# Swapping side chains in a minibinder for a bacterial HIT family protein

The target is a bacterial HIT family protein: MSGWRDAESWARLLRPEGCPICQAGAPRDVLAELEASRVTMDEGAPMRGYCCLVLRRHAVELHELEPPEAAAFMRDLQRLSRAVQEVTGAVKLNLELHGNTLPHLHVHVFPRYVGDPFEGGPIDPRRAGGPVYGPGELAPLRERLRSLL

The starting binder is: MTMEELLARMEDALAEHPDDDDIDPDEIEDFIREMAAFDEFDYNDARALRQFSGGSDYEFLEQAARLLRDAIR

Folding the sequences together gives this model.
């Protein structure tokens, strides 16, 4: 049963006061602050180069954004998408808006590669294996990505 | 394992680390994997919660436990 079946719990997540992202303060692994968004990138990724674009203001659905903010969010996503492609050499990016557990608007950015564990279909995190970074591999990747943002 | 059992394990870990002490990274990864195994949770969102949790694994566990309590209700 999904979390949204309990209407009271879901309603709490839709407000900033009940939102884990808003209540946590500054994210632990913020890579960059963009026009309307933050970029986060953590070692515990399901795919090499994975990062998130998180709207700074608390909003849930894309249609809740006024046109200037929606445009800024999209420009941030364009910048991030280009930078991730350049740094990773991915054959495709999968950009996924879910929010089924955390409704605060965010985009998962998944680089895809020839031979990746999910080749032929979407990312399936329940099938994710172990670490995707070797020792010391993440820090240079973060720095290269940061330099392009 | 049930969501109630996972929640109890998270609460035990929080009690063992009340002052934001380092938590075993393998234990954190186990919590994320176990939480994401329930159809009630989106694995990508659960993973994202950790990286959003204010720089501490303790804060991650507090927020994860809250989500579990809500899902159990």
């Amino acid at each position: 049963m999904s979390g949204w079946r309990d209407a009271e719990s879901w309603a709490r997540l839709l407000r900033p006061e009940g939102c884990p992202i808003c209540q946590a303060g500054a994210p632990r692994d913020v890579l960059a602050e963009l026009e309307a968004s933050r970029v986060t990138m953590d070692e515990g990724a399901p795919m090499r180069g994975y990062c998130c674009l998180v709207l700074r203001r608390h909003a849930v659905e894309l249609h809740e954004l006024e046109p200037p903010e929606a445009a800024a969010f999209m420009r941030d996503l364009q910048r991030l998408s280009r930078a991730v492609q350049e740094v990773t050499g991915a054959v495709k990016l999968n950009l996924e808006l879910h929010g089924n557990t955390l409704p605060h608007l965010h985009v998962h950015v998944f680089p895809r590669y020839v031979g990746d564990p999910f080749e032929g279909g979407p990312i399936d995190p329940r099938r994710a294996g172990g670490p995707v970074y070797g020792p010391g591999e993440l820090a240079p990747l973060r720095e290269r990505l940061r330099s392009l943002l | 394992m049930t969501m109630e059992e996972l929640l109890a394990r998270m609460e035990d870990a929080l009690a063992e680390h009340p002052d934001d002490d380092d938590i075993d990274p393998d234990e954190i990864e186990d919590f994320i994997r176990e939480m994401a195994a329930f159809d009630e949770f989106d694995y990508n969102d659960a993973r994202a919660l950790r990286q959003f949790s204010g720089g501490s694994d303790y804060e991650f566990l507090e927020q994860a436990a809250r989500l579990l309590r809500d899902a159990i209700r």

All structures here are computed, and so is each verdict on whether a swap strengthens, weakens or preserves binding.

## 1. P25R and Q51E

What do P25R and Q51E do to the starting design?

The variant is expected to be a weaker binder and is dropped. Binder Pro25 has no lasting contact, but Gln51 hydrogen-bonds to target Thr40 and lies against target Asp42. The variant cannot be placed reliably, so the cause is an inference: glutamate may be repelled by that aspartate.

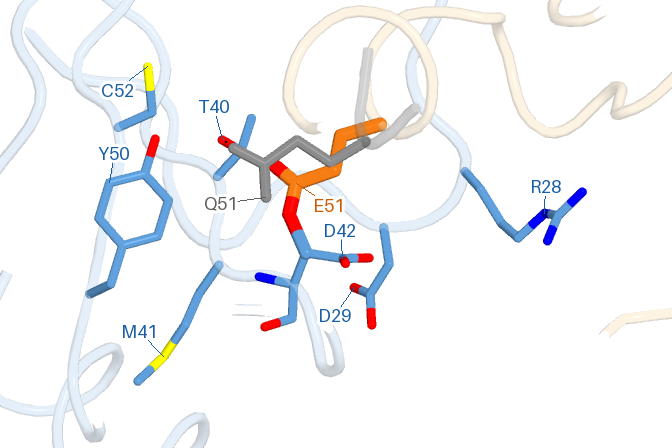
Q51E near target Arg28, Thr40 and Asp42, with the old side chain gray, the new one orange and target residues blue. In every panel, a dashed line is a polar contact in that particular model; the description keeps to bonds found in a majority of the models.

## 2. Y43W and D45I

How does the design respond to Y43W with D45I?

A far weaker binder is expected, and neither swap is kept. Binder Tyr43 rests on target Pro125, while Asp45 hydrogen-bonds to the target's Asn100–Leu102 backbone, His106 and His108. No dependable complex emerges, but an isoleucine side chain cannot make those bonds. The bulkier tryptophan may add to the cost.

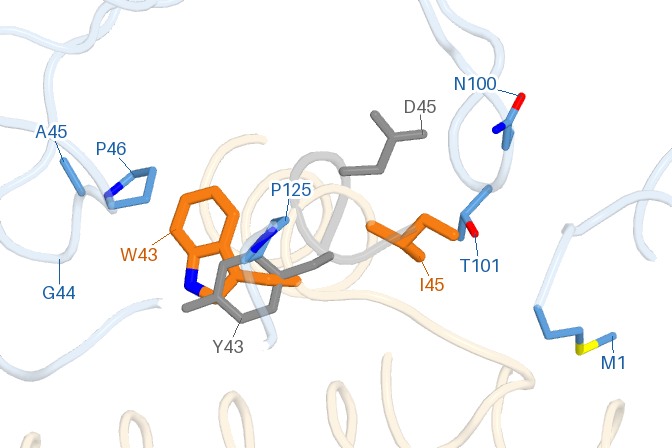
D45I and Y43W with target Asn100, Thr101 and Pro125.

## 3. A36E and F38Y

What follows from A36E and F38Y?

The pair is expected to give a weaker binder and is set aside. Binder Ala36 only grazes target Arg126, and Phe38 meets it through a backbone hydrogen bond that tyrosine could also support. With the variant's position uncertain, these contacts do not explain the loss.

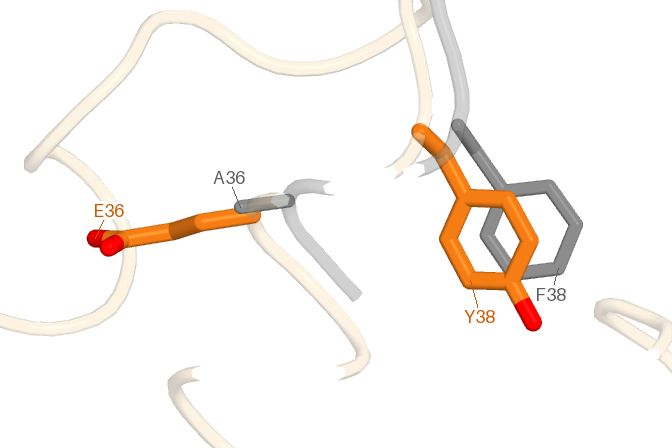
F38Y and A36E, with no target residue close enough to draw.

## 4. N44H and L67D

Suppose the swaps are N44H and L67D: what happens?

This variant is expected to be a much weaker binder, so the starting design stays. Binder Asn44 sits against target His108 and Phe110, and Leu67, in helix 4, against target Leu13. The new arrangement is unresolved. Aspartate plausibly spoils the greasy leucine pairing, though histidine could also fit poorly.

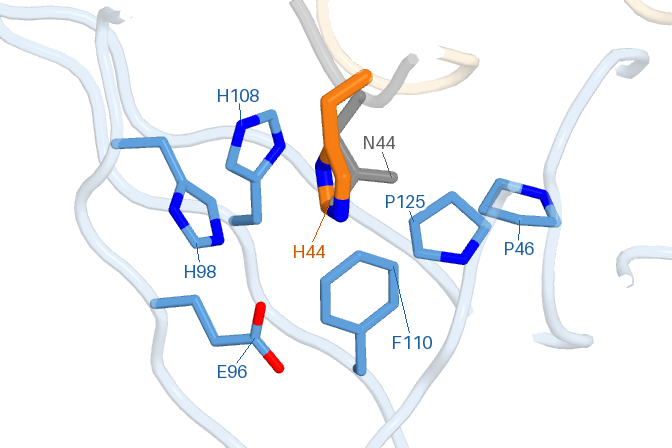
N44H among target Glu96, His98, His108 and Phe110.

## 5. D39Y and D42Q

What is the effect of the loop swaps D39Y and D42Q?

They are expected to make a far weaker binder and are discarded. Binder Asp39 merely brushes target Arg126, whereas binder Asp42 hydrogen-bonds to target His98 and Asn100. The variant has no trustworthy placement, but a longer, neutral glutamine may be unable to reproduce that bonding.

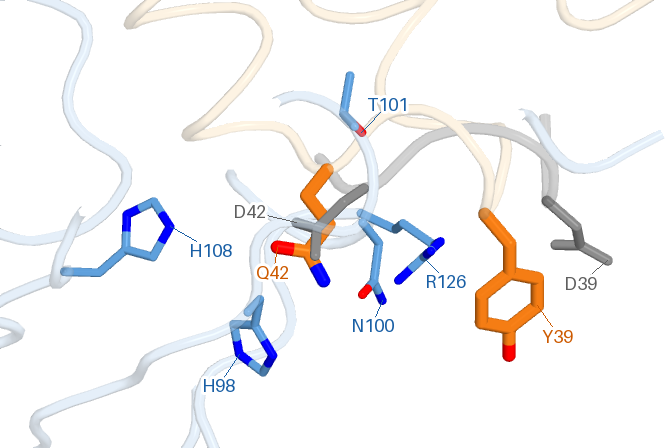
D42Q and D39Y with target His98, Asn100, Thr101 and Arg126.

## 6. R47P and R50L

How do R47P and R50L fare in helix 3?

The expectation is a much weaker binder, and both are left behind. Binder Arg47 hydrogen-bonds to the backbone of target Gly44, and Arg50 forms a salt bridge with target Asp42. The new contacts cannot be established. Proline may distort a helix that carries much of the interface, and leucine cannot pair with a charge.

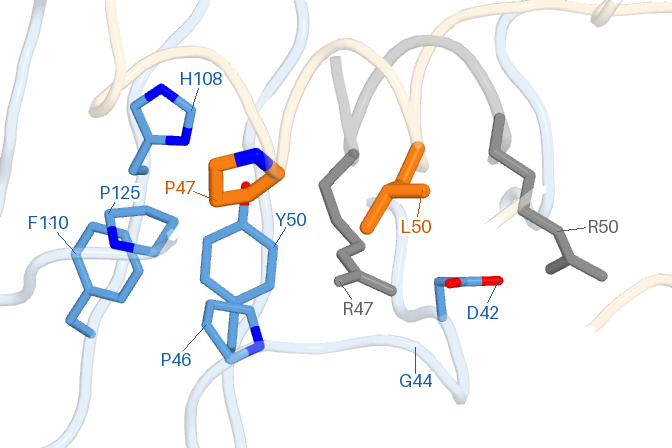
R47P and R50L near target Asp42, Gly44 and Pro125.

## 7. R50Y and F52L

What comes of combining R50Y and F52L?

The result is expected to be a far stronger binder and becomes the working design. Binder Arg50 was close to the like-charged target Arg28. Tyrosine gives up the salt bridge to target Asp42 but lies against Arg28, with a backbone hydrogen bond to it.

Binder Leu52 keeps phenylalanine's contacts with target Ile21, Thr40 and Cys52, and touches His106 in place of Val54. Relief of repulsion, a better fit for the smaller side chain, or both could account for the gain.

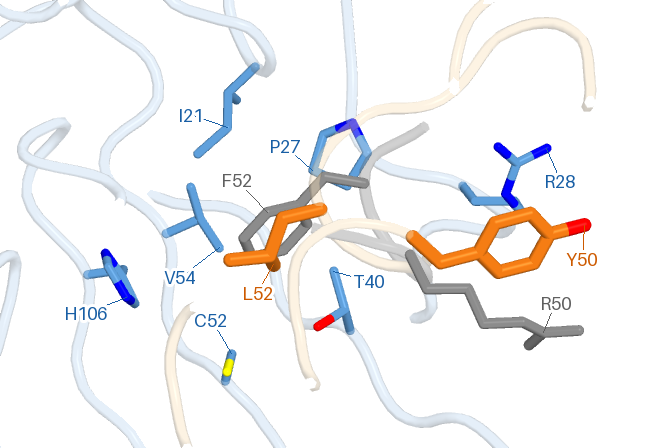
F52L and R50Y with target Ile21, Arg28, Thr40, Cys52 and His106.

## 8. A48I and Q51V

Where do A48I and Q51V take the working design?

They lead to what is expected to be a far weaker binder, and are rejected. Binder Ala48 lies at the edge of target Tyr50 and His108, while Gln51 touches target Arg28, Thr40 and Asp42. No clear binding geometry is found. Both replacements branch near the backbone, which may strain helix 3 or crowd the site.

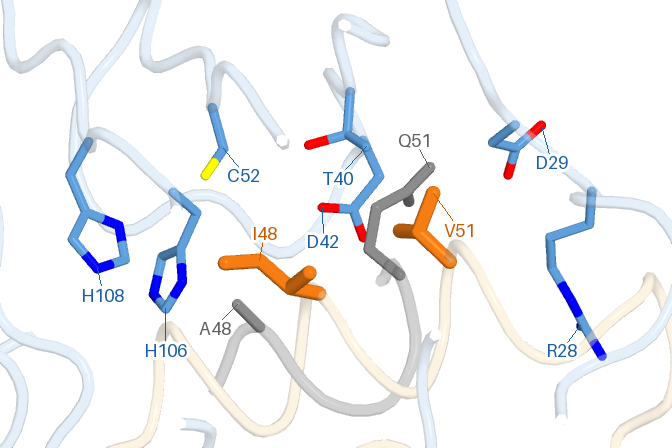
Q51V and A48I near target Arg28, Thr40, Asp42 and His108.

## 9. N44L and S56T

How does a round with N44L and S56T turn out?

A stronger binder is expected, and both swaps are carried forward. Binder Leu44 retains asparagine's contacts with target His98, His108 and Phe110 and adds Glu96. A nonpolar side chain may suit these ring faces better. Binder residue 56 only skims target Arg28 before and after, making Leu44 the likelier contributor, although it is not tested alone.

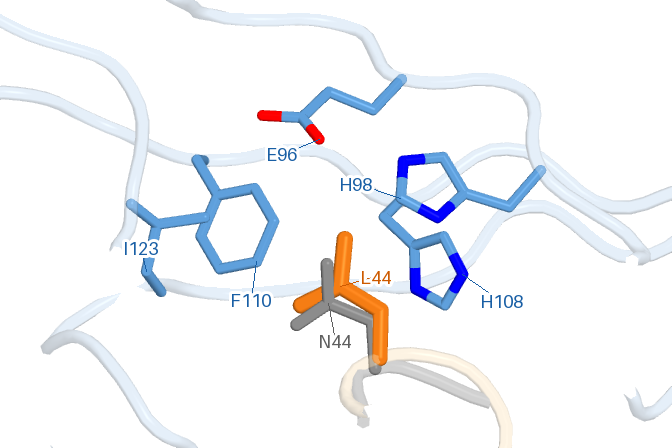
N44L among target Glu96, His98, His108 and Phe110.

## 10. Y43Q and A48E

What do Y43Q and A48E bring?

The design is expected to be a much weaker binder with them, so they are dropped. Binder Gln43 keeps tyrosine's contact with target Ala128 but loses Pro125. Binder Glu48 hydrogen-bonds to target His106 and His108, where alanine made little contact. New bonds need not be a net gain: burying another acid near binder Asp45 may be costly, as may losing the ring.

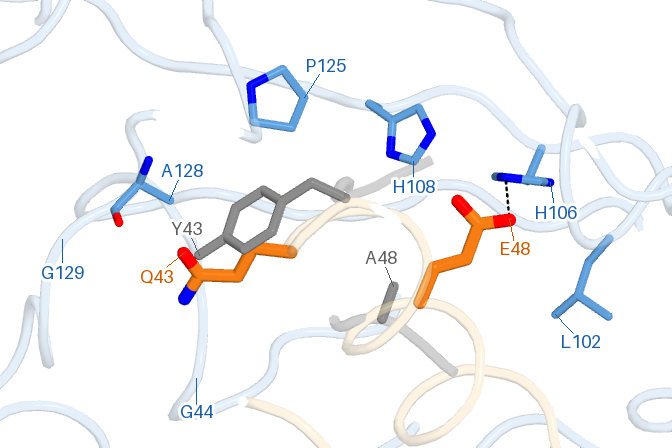
Y43Q and A48E near target His106, His108, Pro125 and Ala128, with the old binder laid onto the new pose.

## 11. Y50A and D70E

What happens with Y50A and D70E?

Together they are expected to yield a far weaker binder, and the working design stands. Binder Tyr50 leans on target Arg28, and Asp70 bonds to target Ser9 and Arg12. The variant's placement is unreliable. Since glutamate preserves the charge, losing a large side chain against Arg28 seems the likelier problem.

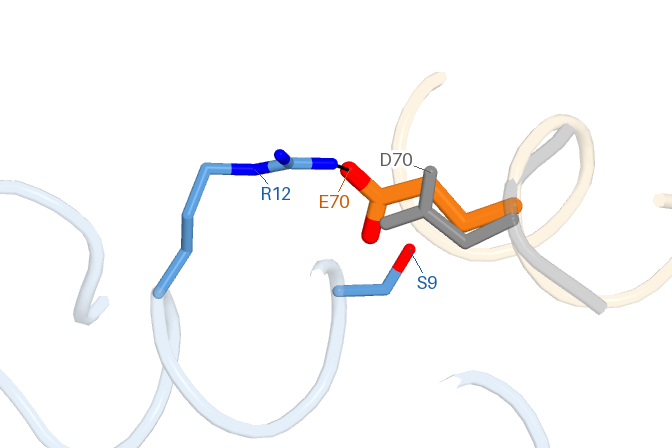
D70E beside target Ser9 and Arg12.

## 12. Y50R and Q51M

How does Y50R perform alongside Q51M?

The variant is expected to bind about equally well and is not adopted. Binder Arg50 regains its salt bridge to target Asp42 and, like tyrosine, rests on target Arg28, despite their shared charge. Binder Met51 keeps the backbone pairing with Arg28 and extends its packing to target Met41, Tyr50 and Cys52. Each swap may be harmless, or their effects may cancel.

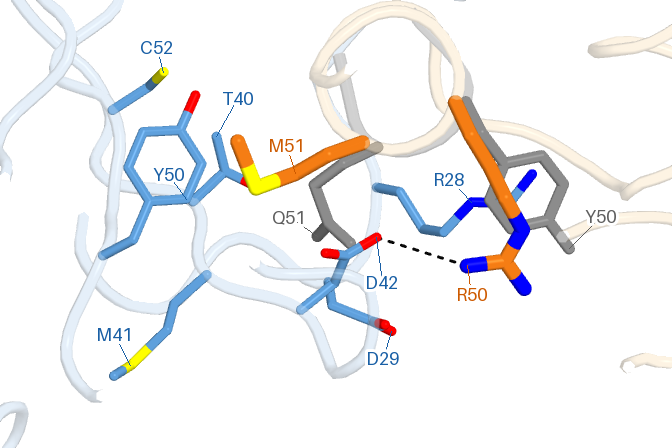
Q51M and Y50R with target Arg28, Met41, Asp42, Tyr50 and Cys52.

## 13. F38Y and D70V

What results from F38Y with D70V?

Little change in binding is expected, and the working design remains. Either ring at binder position 38 scarcely reaches target Arg126. Binder Val70 trades aspartate's bonds to target Ser9 and Arg12 for packing against Asp6 and Ser9, while binder Ala71 gains a backbone hydrogen bond with target Met1. The salt bridge thus appears replaceable.

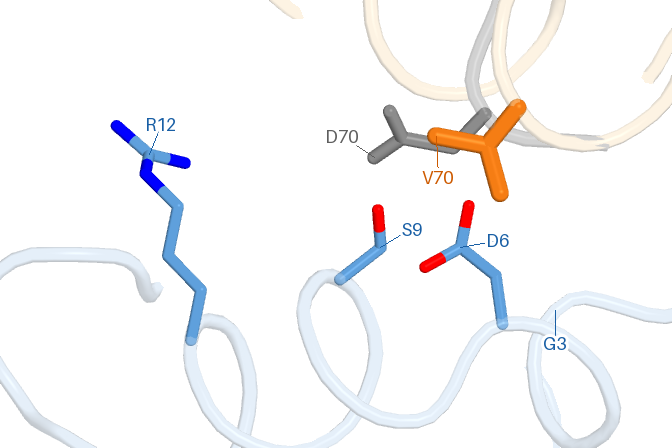
D70V near target Asp6, Ser9 and Arg12.

## 14. L52F and S53G

How do L52F and S53G affect the design?

It is expected to be a far weaker binder, so neither swap stays. Binder Phe52 keeps leucine's partners and adds target Val54. Binder Gly53 loses serine's contact with target Pro20 and the backbone hydrogen bond to target Arg28. The ring may crowd its pocket, and glycine may loosen the loop after helix 3.

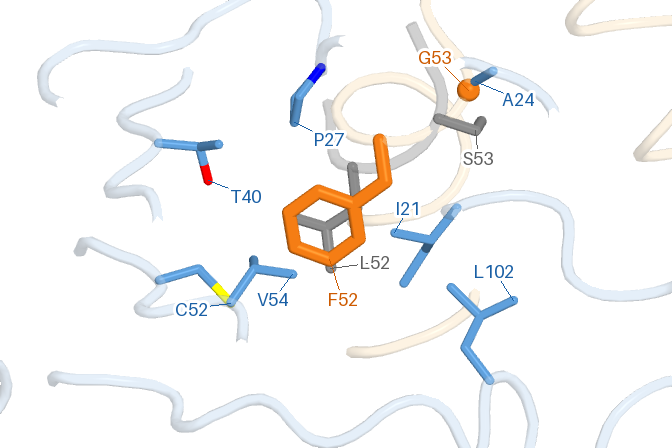
L52F and S53G with target Ile21, Ala24, Thr40, Cys52 and Val54.

## 15. Y43F and L49K

What is the outcome of Y43F and L49K?

A much weaker binder is expected, and the pair is discarded. Binder Tyr43 touches target Pro125 and Ala128, and Leu49 nestles against target Pro20 and Leu102. Although the variant cannot be positioned with confidence, a charged lysine on that nonpolar patch is a plausible cause. The missing tyrosine hydroxyl could matter too.

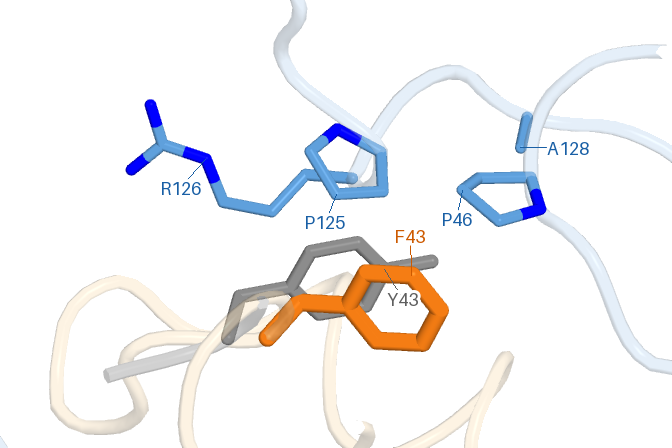
Y43F beside target Pro125, Arg126 and Ala128.

## 16. S53G and Q63N

What if S53G is paired with Q63N?

This variant is expected to be a weaker binder and is not kept. Binder Gly53 again gives up serine's hold on target Pro20 and Arg28, whereas Asn63 still reaches Pro20. Elsewhere, binder Asp45 loses hydrogen bonds to target Gly99 and His108. The loss is milder than in round 14, suggesting, without proving, that Phe52 carried its own cost there.

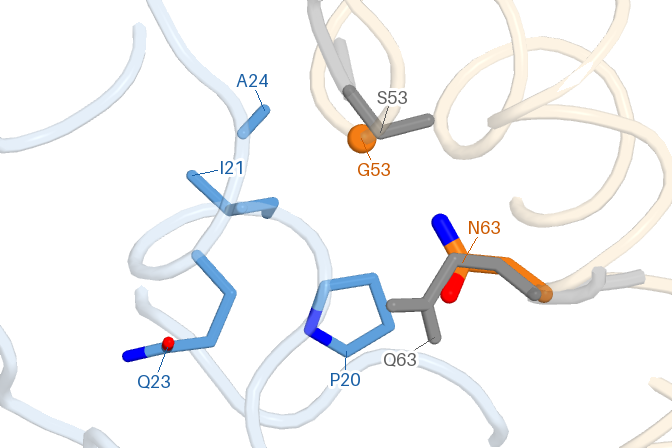
S53G and Q63N near target Pro20, Ile21 and Ala24.

## 17. P25R and R47S

How does the combination of P25R and R47S compare?

It is expected to be a stronger binder and takes over as the working design. Where proline had no stable contact, binder Arg25 reaches from helix 2 to form salt bridges with target Asp42 and Glu43. Binder Ser47 loses arginine's bond to the target Gly44 backbone and settles against target Pro125.

Matching the acidic patch plausibly helps, though either swap could contribute. The result also points toward Q51E as the liability in round 1.

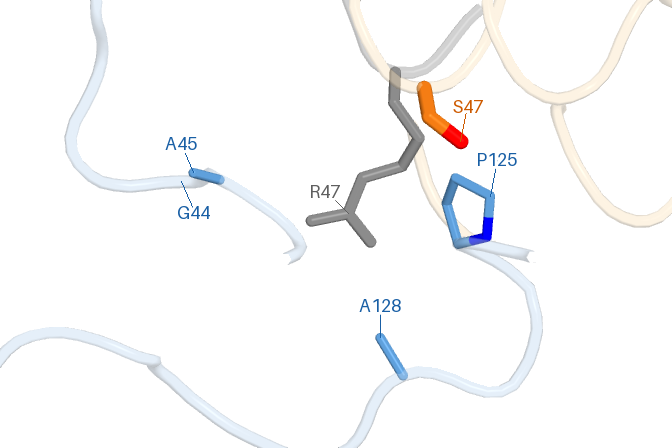
R47S with target Gly44 and Pro125.

## 18. L44I and Y50N

What do L44I and Y50N produce?

The expected result is a far weaker binder, and both are rejected. Binder Leu44 fits among target Glu96, His98, His108, Phe110 and Pro125, while binder Tyr50 covers target Arg28. The new contacts are uncertain. Isoleucine's different branching may not suit the pocket, and asparagine may be too short to replace the ring.

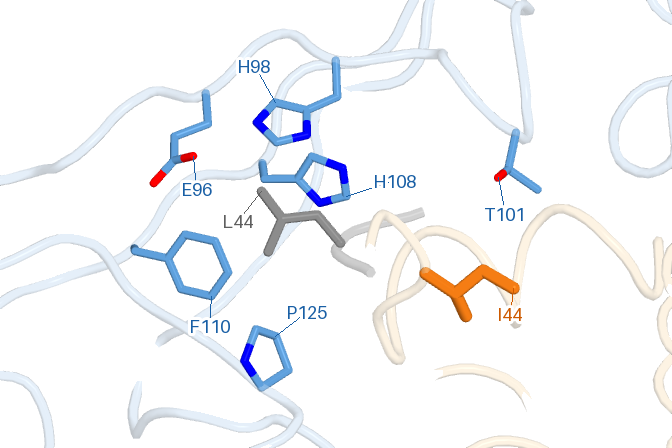
L44I near target His98, His108 and Phe110, with the variant laid onto the earlier design's pose.

## 19. D22P and E40D

How do the loop swaps D22P and E40D fare?

Binding is expected to stay about the same, and neither is taken up. Binder position 22 makes no lasting contact in either form, and Asp40 touches target Met1 just as Glu40 did. Both positions seem peripheral.

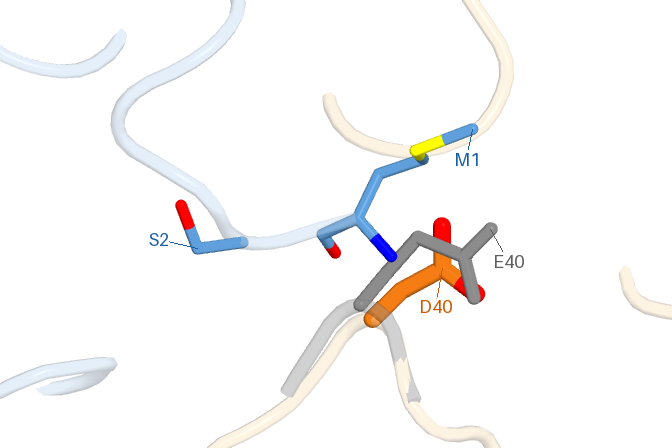
E40D beside target Met1 and Ser2.

## What this target wants from a binder

The best design comes from round 17 and carries P25R, N44L, R47S, R50Y, F52L and S56T. It is expected to be a far stronger binder than the start, and its interface is predicted with confidence.

Its sequence is: MTMEELLARMEDALAEHPDDDDIDRDEIEDFIREMAAFDEFDYLDASALYQLSGGTDYEFLEQAARLLRDAIR

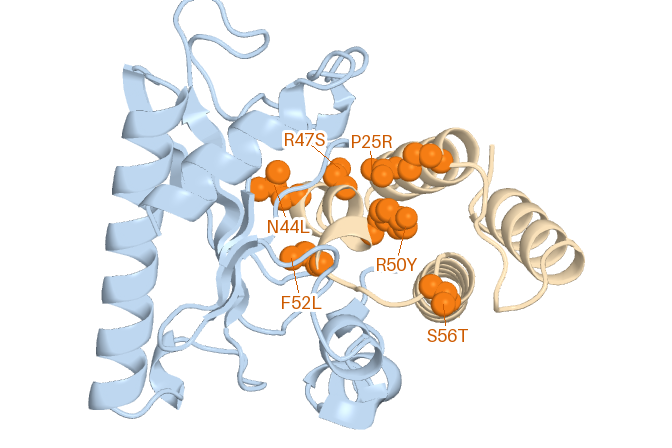
The final complex, with the target pale blue, the binder pale orange and side chains that differ from the start as orange spheres.

The predictions favor an interface built on binder helix 3 and its flanking loops, though paired swaps make each preference an inference. At the polar center, they favor aspartates at binder positions 42 and 45, bonding to the target's His98–Leu102 loop, His106 and His108. Around these, they favor leucines at binder position 44 against target His98 and Phe110, at 49 against target Leu102, and at 52 against target Ile21 and Cys52, with binder Tyr43 on target Pro125.

Near target Arg28, the favored binders have a large residue at 50 (tyrosine or arginine), a long neutral one at 51 (glutamine or methionine) and serine at 53. Binder Arg25, facing target Asp42 and Glu43, is favored together with Ser47. Binder positions 22, 40 and 70 appear more forgiving.

The predictions argue against replacing the binder's central aspartates, putting proline in helix 3, enlarging Ala48, shrinking residue 50, using glycine at 53, or placing lysine at 49 or an acid at 51 or 67.